A serine, small but able to give and accept hydrogen bonds, sat on a helix at the heart of this binding site. The target was a MarR family winged helix-turn-helix transcriptional regulator from Nocardioides, and the design was a 64-residue minibinder.

Target sequence: MSGSPRTDAPPATAETAPGDPHEDATLRALGLEVLRINRRGLVNPTGTRLDGSAYKILMALRHHGPLSVGGLGEHLHLDASTTSRQVKAAVGAGLVERTLGEDGAHLVRPTPAGTTAYEKDSAVRAVHWRAVVRELGPERARRLAEDLAALNEAIDATQA

Starting binder: SKEEKIEVLEFMIEKDKNKEELEKLLKALKEGDEKEILKIVESFGYDSLEELLENFKEFYGYKQ

Predicted structure:
Amino acid sequence: MSGSPRTDAPPATAETAPGDPHEDATLRALGLEVLRINRRGLVNPTGTRLDGSAYKILMALRHHGPLSVGGLGEHLHLDASTTSRQVKAAVGAGLVERTLGEDGAHLVRPTPAGTTAYEKDSAVRAVHWRAVVRELGPERARRLAEDLAALNEAIDATQA
Amino acid sequence: SKEEKIEVLEFMIEKDKNKEELEKLLKALKEGDEKEILKIVESFGYDSLEELLENFKEFYGYKQ
Repeated sequence: MSGSPRTDAPPATAETAPGDPHEDATLRALGLEVLRINRRGLVNPTGTRLDGSAYKILMALRHHGPLSVGGLGEHLHLDASTTSRQVKAAVGAGLVERTLGEDGAHLVRPTPAGTTAYEKDSAVRAVHWRAVVRELGPERARRLAEDLAALNEAIDATQA
Repeated sequence: SKEEKIEVLEFMIEKDKNKEELEKLLKALKEGDEKEILKIVESFGYDSLEELLENFKEFYGYKQ
């Protein structure tokens, strides 16, 4: 994005002034590529059956084990009310269940049907991602994974 | 107690982005409208107000 005559406008974007044109171009490229990654064909590949929220819940439970609704919200970066409603939907679909503990804490865990659905969708996603990695090349894919991890660490650091 | 639940819910309203629905719950709690309390609690997927409050306290780190 080039600098613009709007440098004196009130900061709707919270900028004191247009920054270095090189830096602005980098910021735009990052935003655009992240948006392109979220395209329908990659986010919901042909052959998957779970909606995105159910898939993410099941993925978090697979990676971390049973979690409270609050713990799921932390991992999914959602507020407690949004997470609560997504868990309710997943329970209603028979994909997860909640168990009440003696200390009043509820843990969410996959049902057998949820585990099976997750494994099927995960396998479909793996096929699509292997094809992407093949096109990119394994060495470049490895470097990209490292750079994405660094990006997420930077994002986390700015949200402290 | 009812007062303790109100304090927790007021803290949650400050933190959560679903403020309007939580404010409806707060109003129902202050008025003793048990039917409305349960309706809202169930819309979030919980079986009781106590369950909802325990989960929200855990998420937002409320200590009393």

That serine was the target's Ser81, with Asp79 and Ala80 just before it and Ser84, Arg85 and Lys88 farther along the helix. Val69 and Gly70 lay on another helix, and Arg98 and His106 on strands. Throughout, residues numbered 68 and above are the target's, and lower numbers are the binder's. Every structure and binding outcome here came from prediction, and none was measured.

## Trial 1

D16P + F56Y + F59L altered a loop and helix 4. Asp16 had hydrogen-bonded to the target's Ser81, Phe56 had rested on Ala80 and Ser81, and Phe59 had covered Gly70 and Ala80. The variant's predicted engagement with the target faded, and the starting design stayed. No reliable pose emerged. Proline cannot reproduce aspartate's side-chain hydrogen bonds, which was one possible cause.

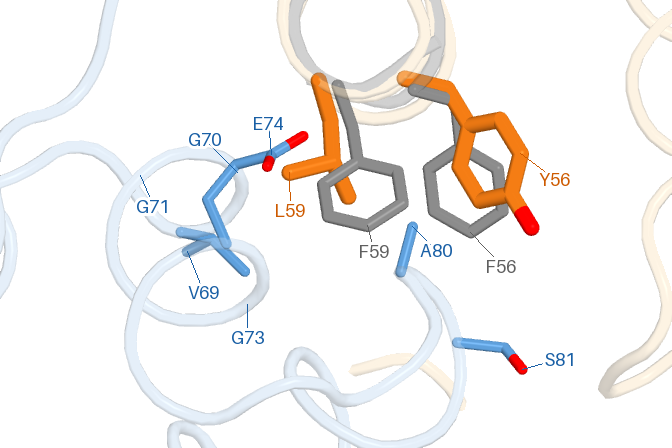
F59L and F56Y, laid onto the earlier design's pose near Gly70, Ala80 and Ser81, with old side chains gray, new ones orange and target residues blue. Dashes in these pictures mark polar contacts in a single prediction; the discussion ignores those that don't recur across predictions.

## Trial 2

F44Q + E51W replaced Phe44 of helix 3, which lay against the target's Ser81, Ser84 and Arg85, and Glu51 of helix 4, which paired with Arg98 and hydrogen-bonded to His106. The substitutions reduced predicted affinity and were dropped. The binder could not be placed with confidence, perhaps because an aromatic contact and a salt bridge went together.

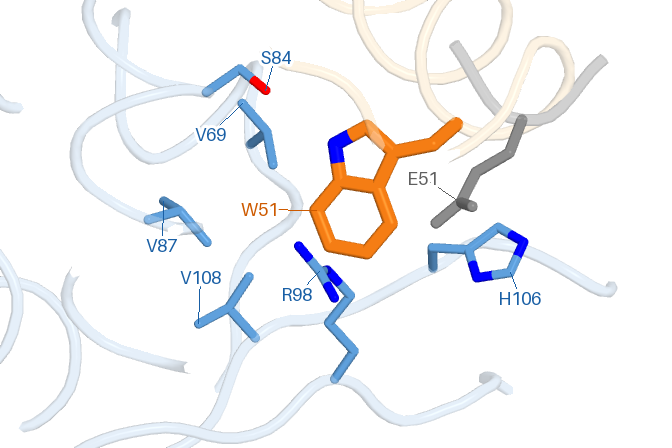
E51W beside the target's Arg98 and His106.

## Trial 3

F44S + Y46H + F56Y changed the aromatic residues around the target's Ser81 and Ser84, including loop residue Tyr46, which hydrogen-bonded to Ser84. The modelled complex was looser than with the best design so far, so the changes were discarded. Its arrangement was uncertain. Smaller, more polar side chains may have covered the target helix less well.

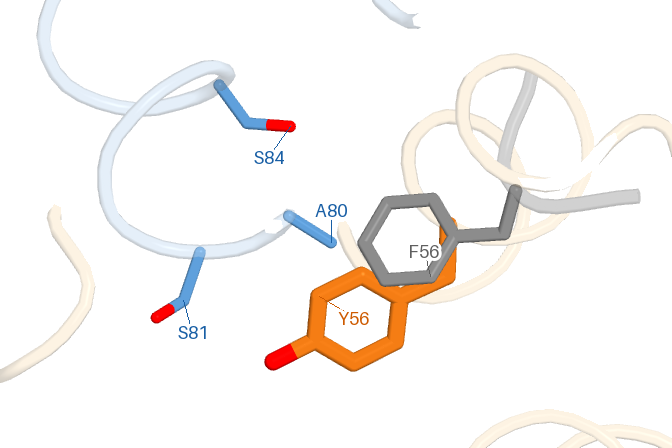
F56Y near the target's Ala80, Ser81 and Ser84.

## Trial 4

With E51R + E58Y, helix 4 gave up Glu51, the partner of the target's Arg98, and Glu58, which grazed Ser68. Now, when it came to this pair, predicted binding got worse, and neither was kept. No dependable pose was found, though an arginine facing Arg98 would plausibly have been repelled.

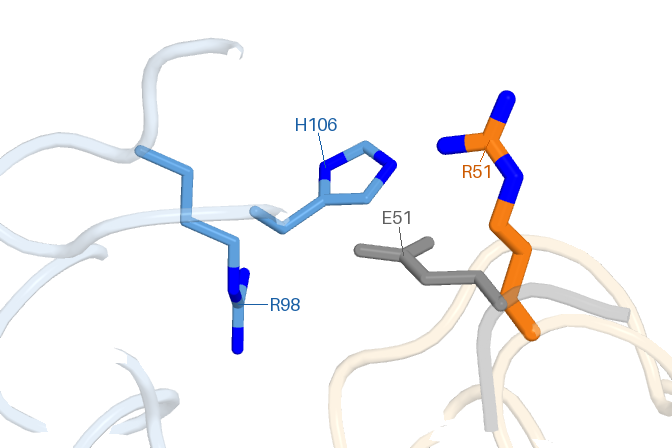
E51R next to the target's Arg98 and His106.

## Trial 5

M12I + N18D + S43D came next. Met12 in helix 1 had no lasting target contact, loop residue Asn18 leaned on Ser81, and Ser43 in helix 3 brushed Arg85 and Lys88. This binder was predicted to stick better and became the best design so far. Asp18 kept the Ser81 contact and added a salt bridge to Arg85, Asp43 made a backbone hydrogen bond to Lys88, and Ile12 stayed off the target. Acids probably suited this basic patch, although no change was tested alone.

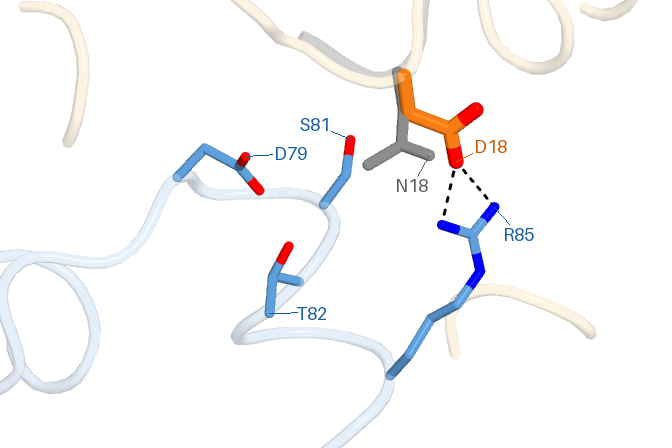
N18D near the target's Ser81 and Arg85.

## Trial 6

D43E + E51Y lengthened the acid whose backbone bonded to the target's Lys88 and replaced the one paired with Arg98. For this binder, the changes hindered predicted binding and were set aside. Glu43 held the backbone bond, but Tyr51 merely rested on His106. Asp47 also lost its salt bridge to Arg98, and Tyr46 and Asn55 lost contacts with Val69, so the bulky ring may have unsettled its neighbours.

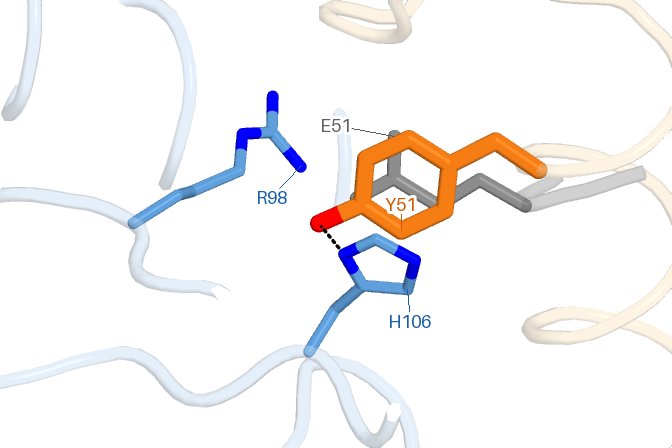
E51Y beside the target's Arg98 and His106.

## Trial 7

K17Q + D47N + E51Q neutralized Lys17, a loop residue lying on the target's Asp79, along with both acids paired with Arg98. Engagement likely remained steady in the prediction, and the best design so far stood. Gln17 gained a backbone hydrogen bond to Asp79, while Asn47 lost steady contact and Gln51 only skimmed His106. Those salt bridges were apparently dispensable, or their loss was offset.

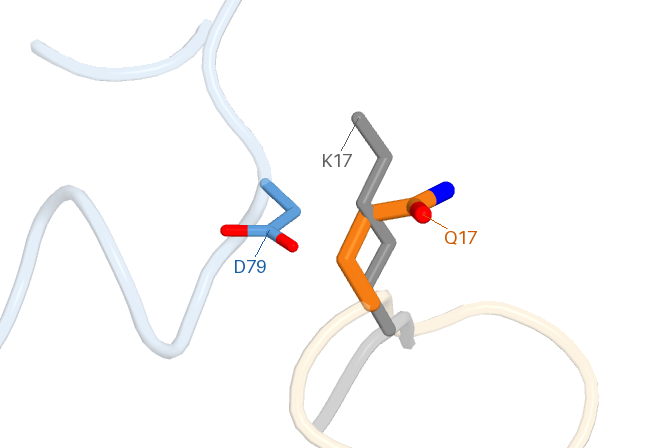
K17Q against the target's Asp79.

## Trial 8

E21T + N55D changed Glu21 in helix 2, just within reach of the target's Arg85, and Asn55 in helix 4, which hydrogen-bonded to the backbone of Val69 and Gly70. The substitutions greatly enhanced predicted affinity and were carried forward. Yet both new residues touched the target only lightly. Elsewhere Lys17 gained a backbone bond to Asp79, Phe56 reached Ser84 and Phe59 reached Val69, while Asp18 and Tyr46 lost some contacts. The binder may have settled differently, but the contacts did not explain so large a gain.

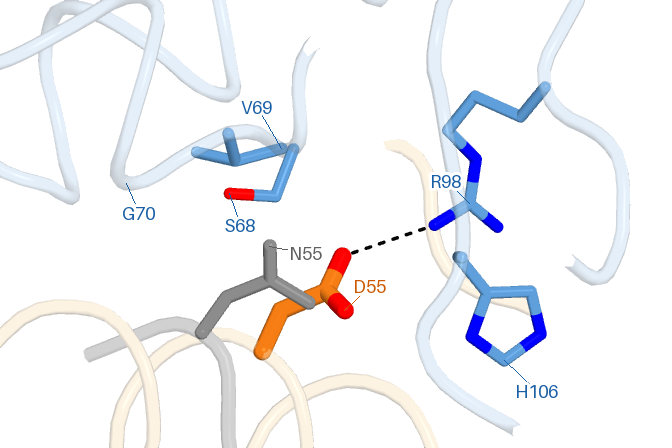
N55D among the target's Val69, Gly70, Arg98 and His106.

## Trial 9

F59W + Y60L enlarged Phe59, spread over the target's Val69, Gly70 and Ala80, and replaced its helix 4 neighbour Tyr60, which hydrogen-bonded to the Ala80 backbone. The complex was predicted to be far looser, and the pair was rejected. No trustworthy pose remained. Leucine lacks tyrosine's hydroxyl, and tryptophan may have crowded the surface.

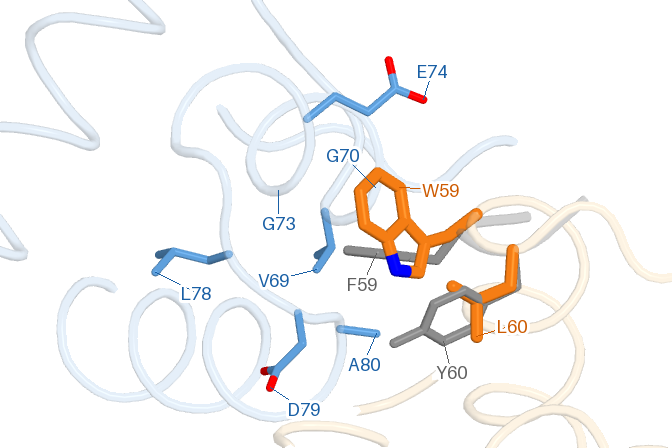
F59W and Y60L near the target's Gly70, Asp79 and Ala80.

## Trial 10

K17E + E51H + E58L changed Lys17 on the target's Asp79, Glu51, by then without a steady contact, and Glu58, which now hydrogen-bonded to Ser68. Here computed binding got worse, and nothing was retained. Glu17 kept its backbone bond but put like charges together, His51 met His106, and Leu58 met Ala105. Losing the Ser68 bond may have mattered, though the effects could not be separated.

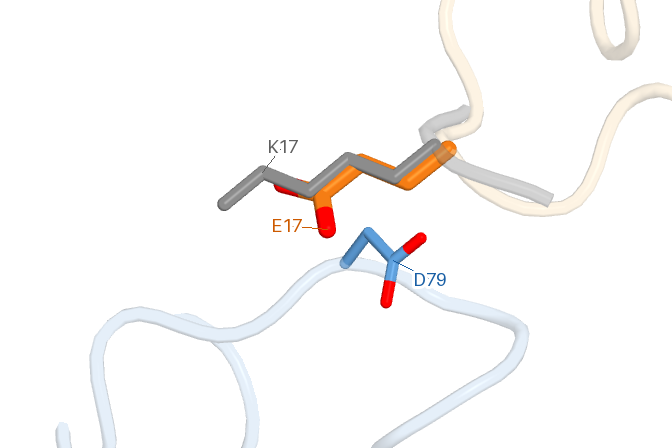
K17E beside the target's Asp79.

## Trial 11

E42L + F44W altered helix 3, where Glu42 made a backbone hydrogen bond to the target's Lys88 and Phe44 lay on Ser81 and Arg85. This binder was expected to stick far worse than the best design so far and was abandoned. Leu42 preserved the bond, and Trp44 kept the packing while adding a hydrogen bond to the Ser81 backbone. The contacts offered no clear explanation.

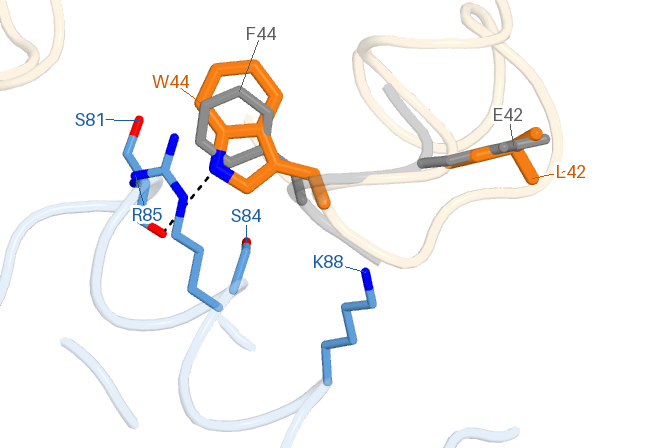
F44W and E42L along the target's Ser81, Arg85 and Lys88.

## Trial 12

D16Y + E58L + F59V replaced Asp16, hydrogen-bonded to the target's Ala80 and Ser81, Glu58, bonded to Ser68, and Phe59, over Gly70. The changes severely hindered predicted binding and went no further. The model found no convincing placement. A large ring probably could not take over the close polar fit of Asp16.

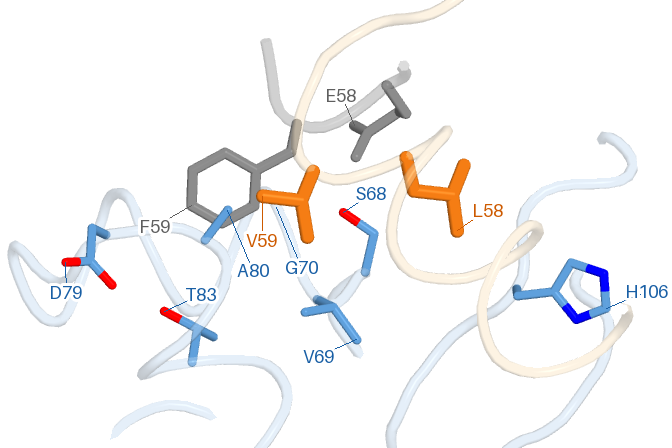
F59V and E58L near the target's Ser68, Gly70 and Ala80.

## Trial 13

D16N + F44E + E51N changed Asp16 and Phe44, both on the target's Ser81, and Glu51, which had no steady partner. Predicted engagement faded sharply, leaving the best design so far in place. The pose was unresolved. Asparagine accepts hydrogen bonds less strongly than aspartate, but the loss of the Phe44 ring could equally have been responsible.

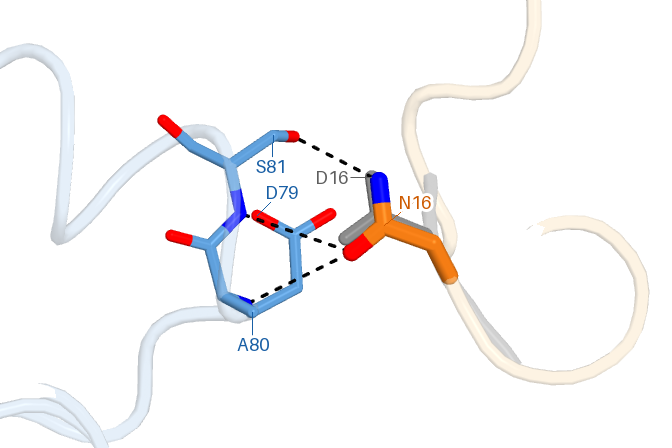
D16N by the target's Asp79, Ala80 and Ser81.

## Trial 14

D55Q + F56H changed Asp55, lightly touching the target's Val69 and His106, and Phe56, seated on Ala80, Ser81 and Ser84. The substitutions greatly reduced modelled affinity and were not kept. Gln55 bonded to the backbone of Val69 and Gly70, and His56 to Ser84, but Asp16 and Lys17 lost bonds to Ala80 and Asp79. The new hydrogen bonds may have come at the expense of the loop's fit.

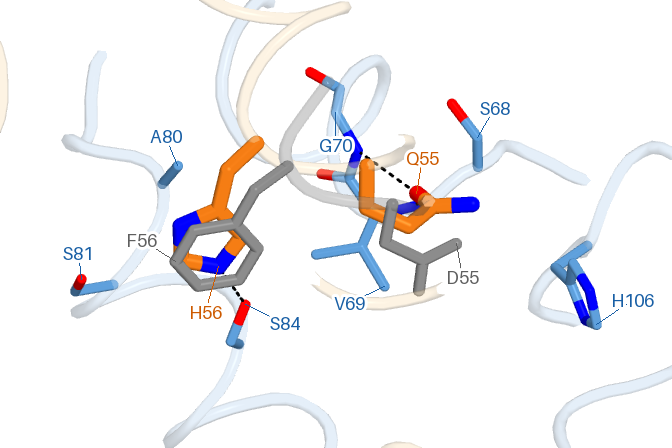
D55Q and F56H near the target's Val69, Gly70, Ala80 and Ser84.

## Trial 15

D43I + F59S + Y60W replaced Asp43, by now salt-bridged to the target's Arg85, Phe59 over Gly70, and Tyr60 on Ala80. The predicted complex was looser, so the set was dropped. Ile43 and Ser59 made only glancing contacts, and Trp60 lay on Asp79 and Ala80 without the tyrosine's hydrogen bond. Losing that bond or the salt bridge could have accounted for the decline.

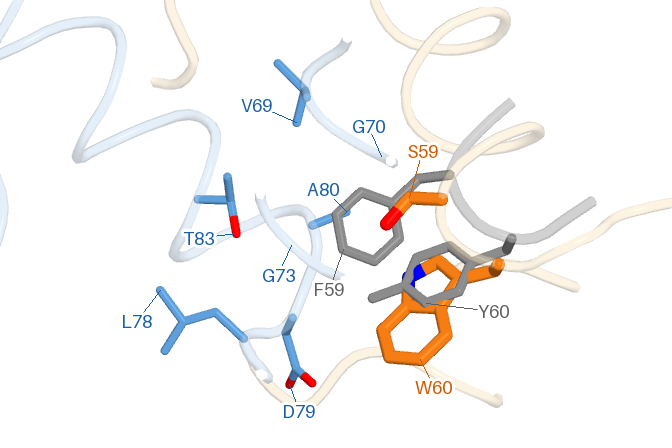
F59S and Y60W near the target's Gly70, Asp79 and Ala80.

## Trial 16

K15N + K39E + F59A removed lysines from helices 1 and 3, neither in steady target contact, and the broadly packed Phe59 ring. With these, predicted binding got better, giving a new best design so far. Asn15 and Glu39 stayed off the target, and Ala59 just grazed Gly70 and Ala80. The ring was evidently not essential. A more negative binder may have suited the site's basic residues, but the contacts did not explain the gain.

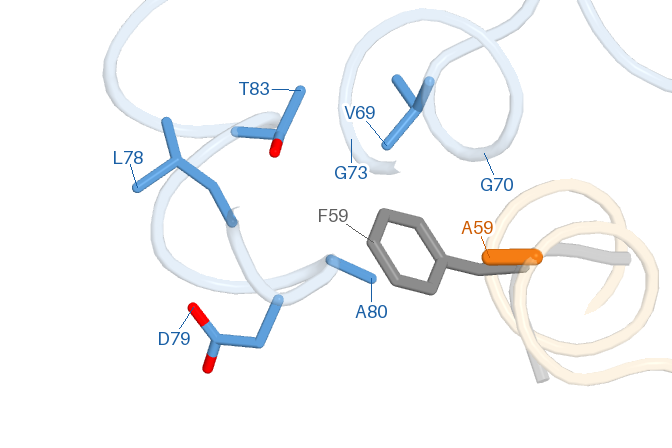
F59A facing the target's Val69, Gly70 and Ala80.

## Trial 17

K17D + D43E + L53I changed Lys17 on the target's Asp79, Asp43 paired with Arg85, and Leu53 of helix 4, which had no stable target contact. The variant was predicted to stick about as well as the best design so far and did not replace it. Glu43 kept the salt bridge, Ile53 stayed clear, and Asp17 held its backbone bond despite the like charge. Position 17 seemed to work mainly through its backbone, so repulsion was a doubtful explanation for trial 10.

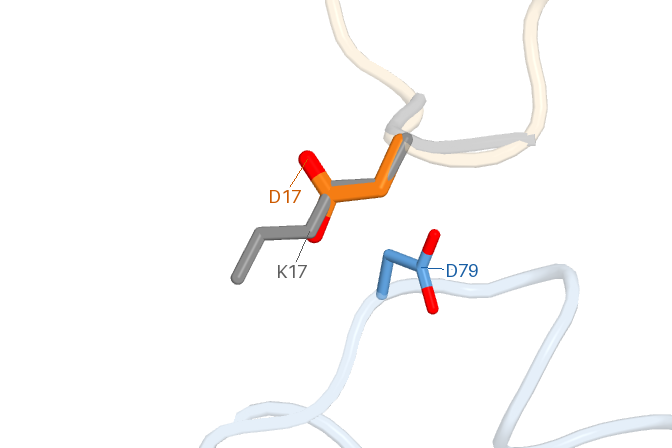
K17D beside the target's Asp79.

## Trial 18

F44M + F56H replaced both phenylalanines lying on the target's Ser81. For this binder, they greatly hindered predicted binding and were discarded. Met44 no longer packed on Arg85, and His56 retained only Ala80. As in trial 14, which shared F56H, Asp16 and Lys17 lost bonds to Ala80 and Asp79, suggesting that Phe56 helped seat that loop.

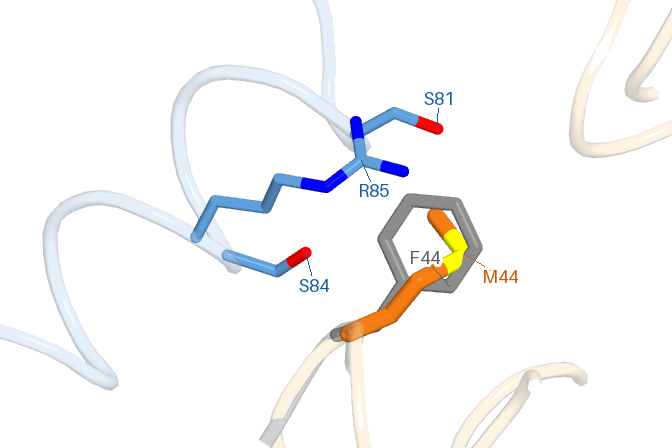
F44M near the target's Ser81, Ser84 and Arg85.

## Trial 19

N15R + E23Q + E54D changed Asn15 and the helix 2 residue Glu23, neither steadily touching the target, and Glu54 of helix 4, which brushed Asp103, Gly104 and Ala105. Predicted engagement remained about steady, and the changes were not adopted. None of the new residues made lasting contact, consistent with tolerant positions outside the interface core.

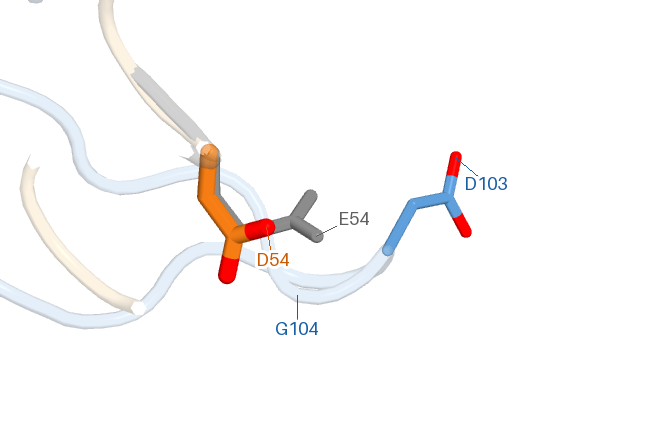
E54D near the target's Asp103 and Gly104.

## What the target wanted

The best design overall came from trial 16 and carried M12I + K15N + N18D + E21T + K39E + S43D + N55D + F59A. Its interface was modelled with confidence, and it was predicted to bind far better than the starting design.

Final binder: SKEEKIEVLEFIIENDKDKETLEKLLKALKEGDEKEILEIVEDFGYDSLEELLEDFKEAYGYKQ

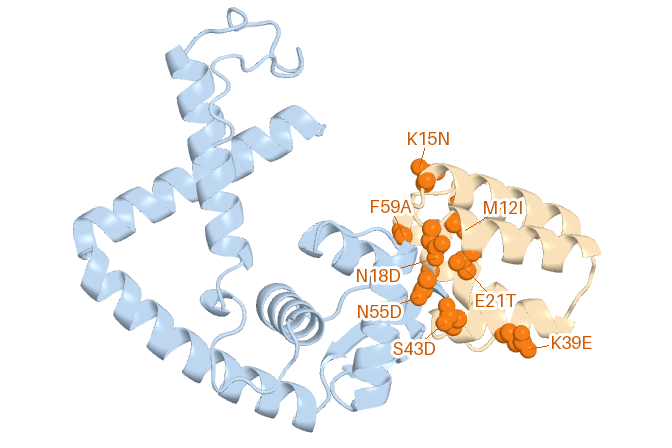
The whole final complex, with the target pale blue, the binder pale orange and side chains differing from the start as orange spheres.

The predictions favored close coverage of the target's Ala80 and Ser81. On the binder, Asp16 supplied hydrogen bonds there, Phe44 and Phe56 supplied flat hydrophobic faces, and Tyr60 bonded to the Ala80 backbone. Every variant that replaced one of these fared worse, though always with other changes alongside.

Around that core, the predictions favored acids facing the target's basic residues. In the final model Asp18 and Asp43 paired with Arg85, Glu42 with Lys88, and Asp55 with Arg98, while Glu58 hydrogen-bonded to Ser68. Either acid served at position 43, position 17 accepted varied polar side chains, and alanine sufficed at 59.

The predictions argued against disturbing the core residues, placing bulky or positive side chains at position 51, or trading the acids at 42, 43 and 58 for hydrophobic groups.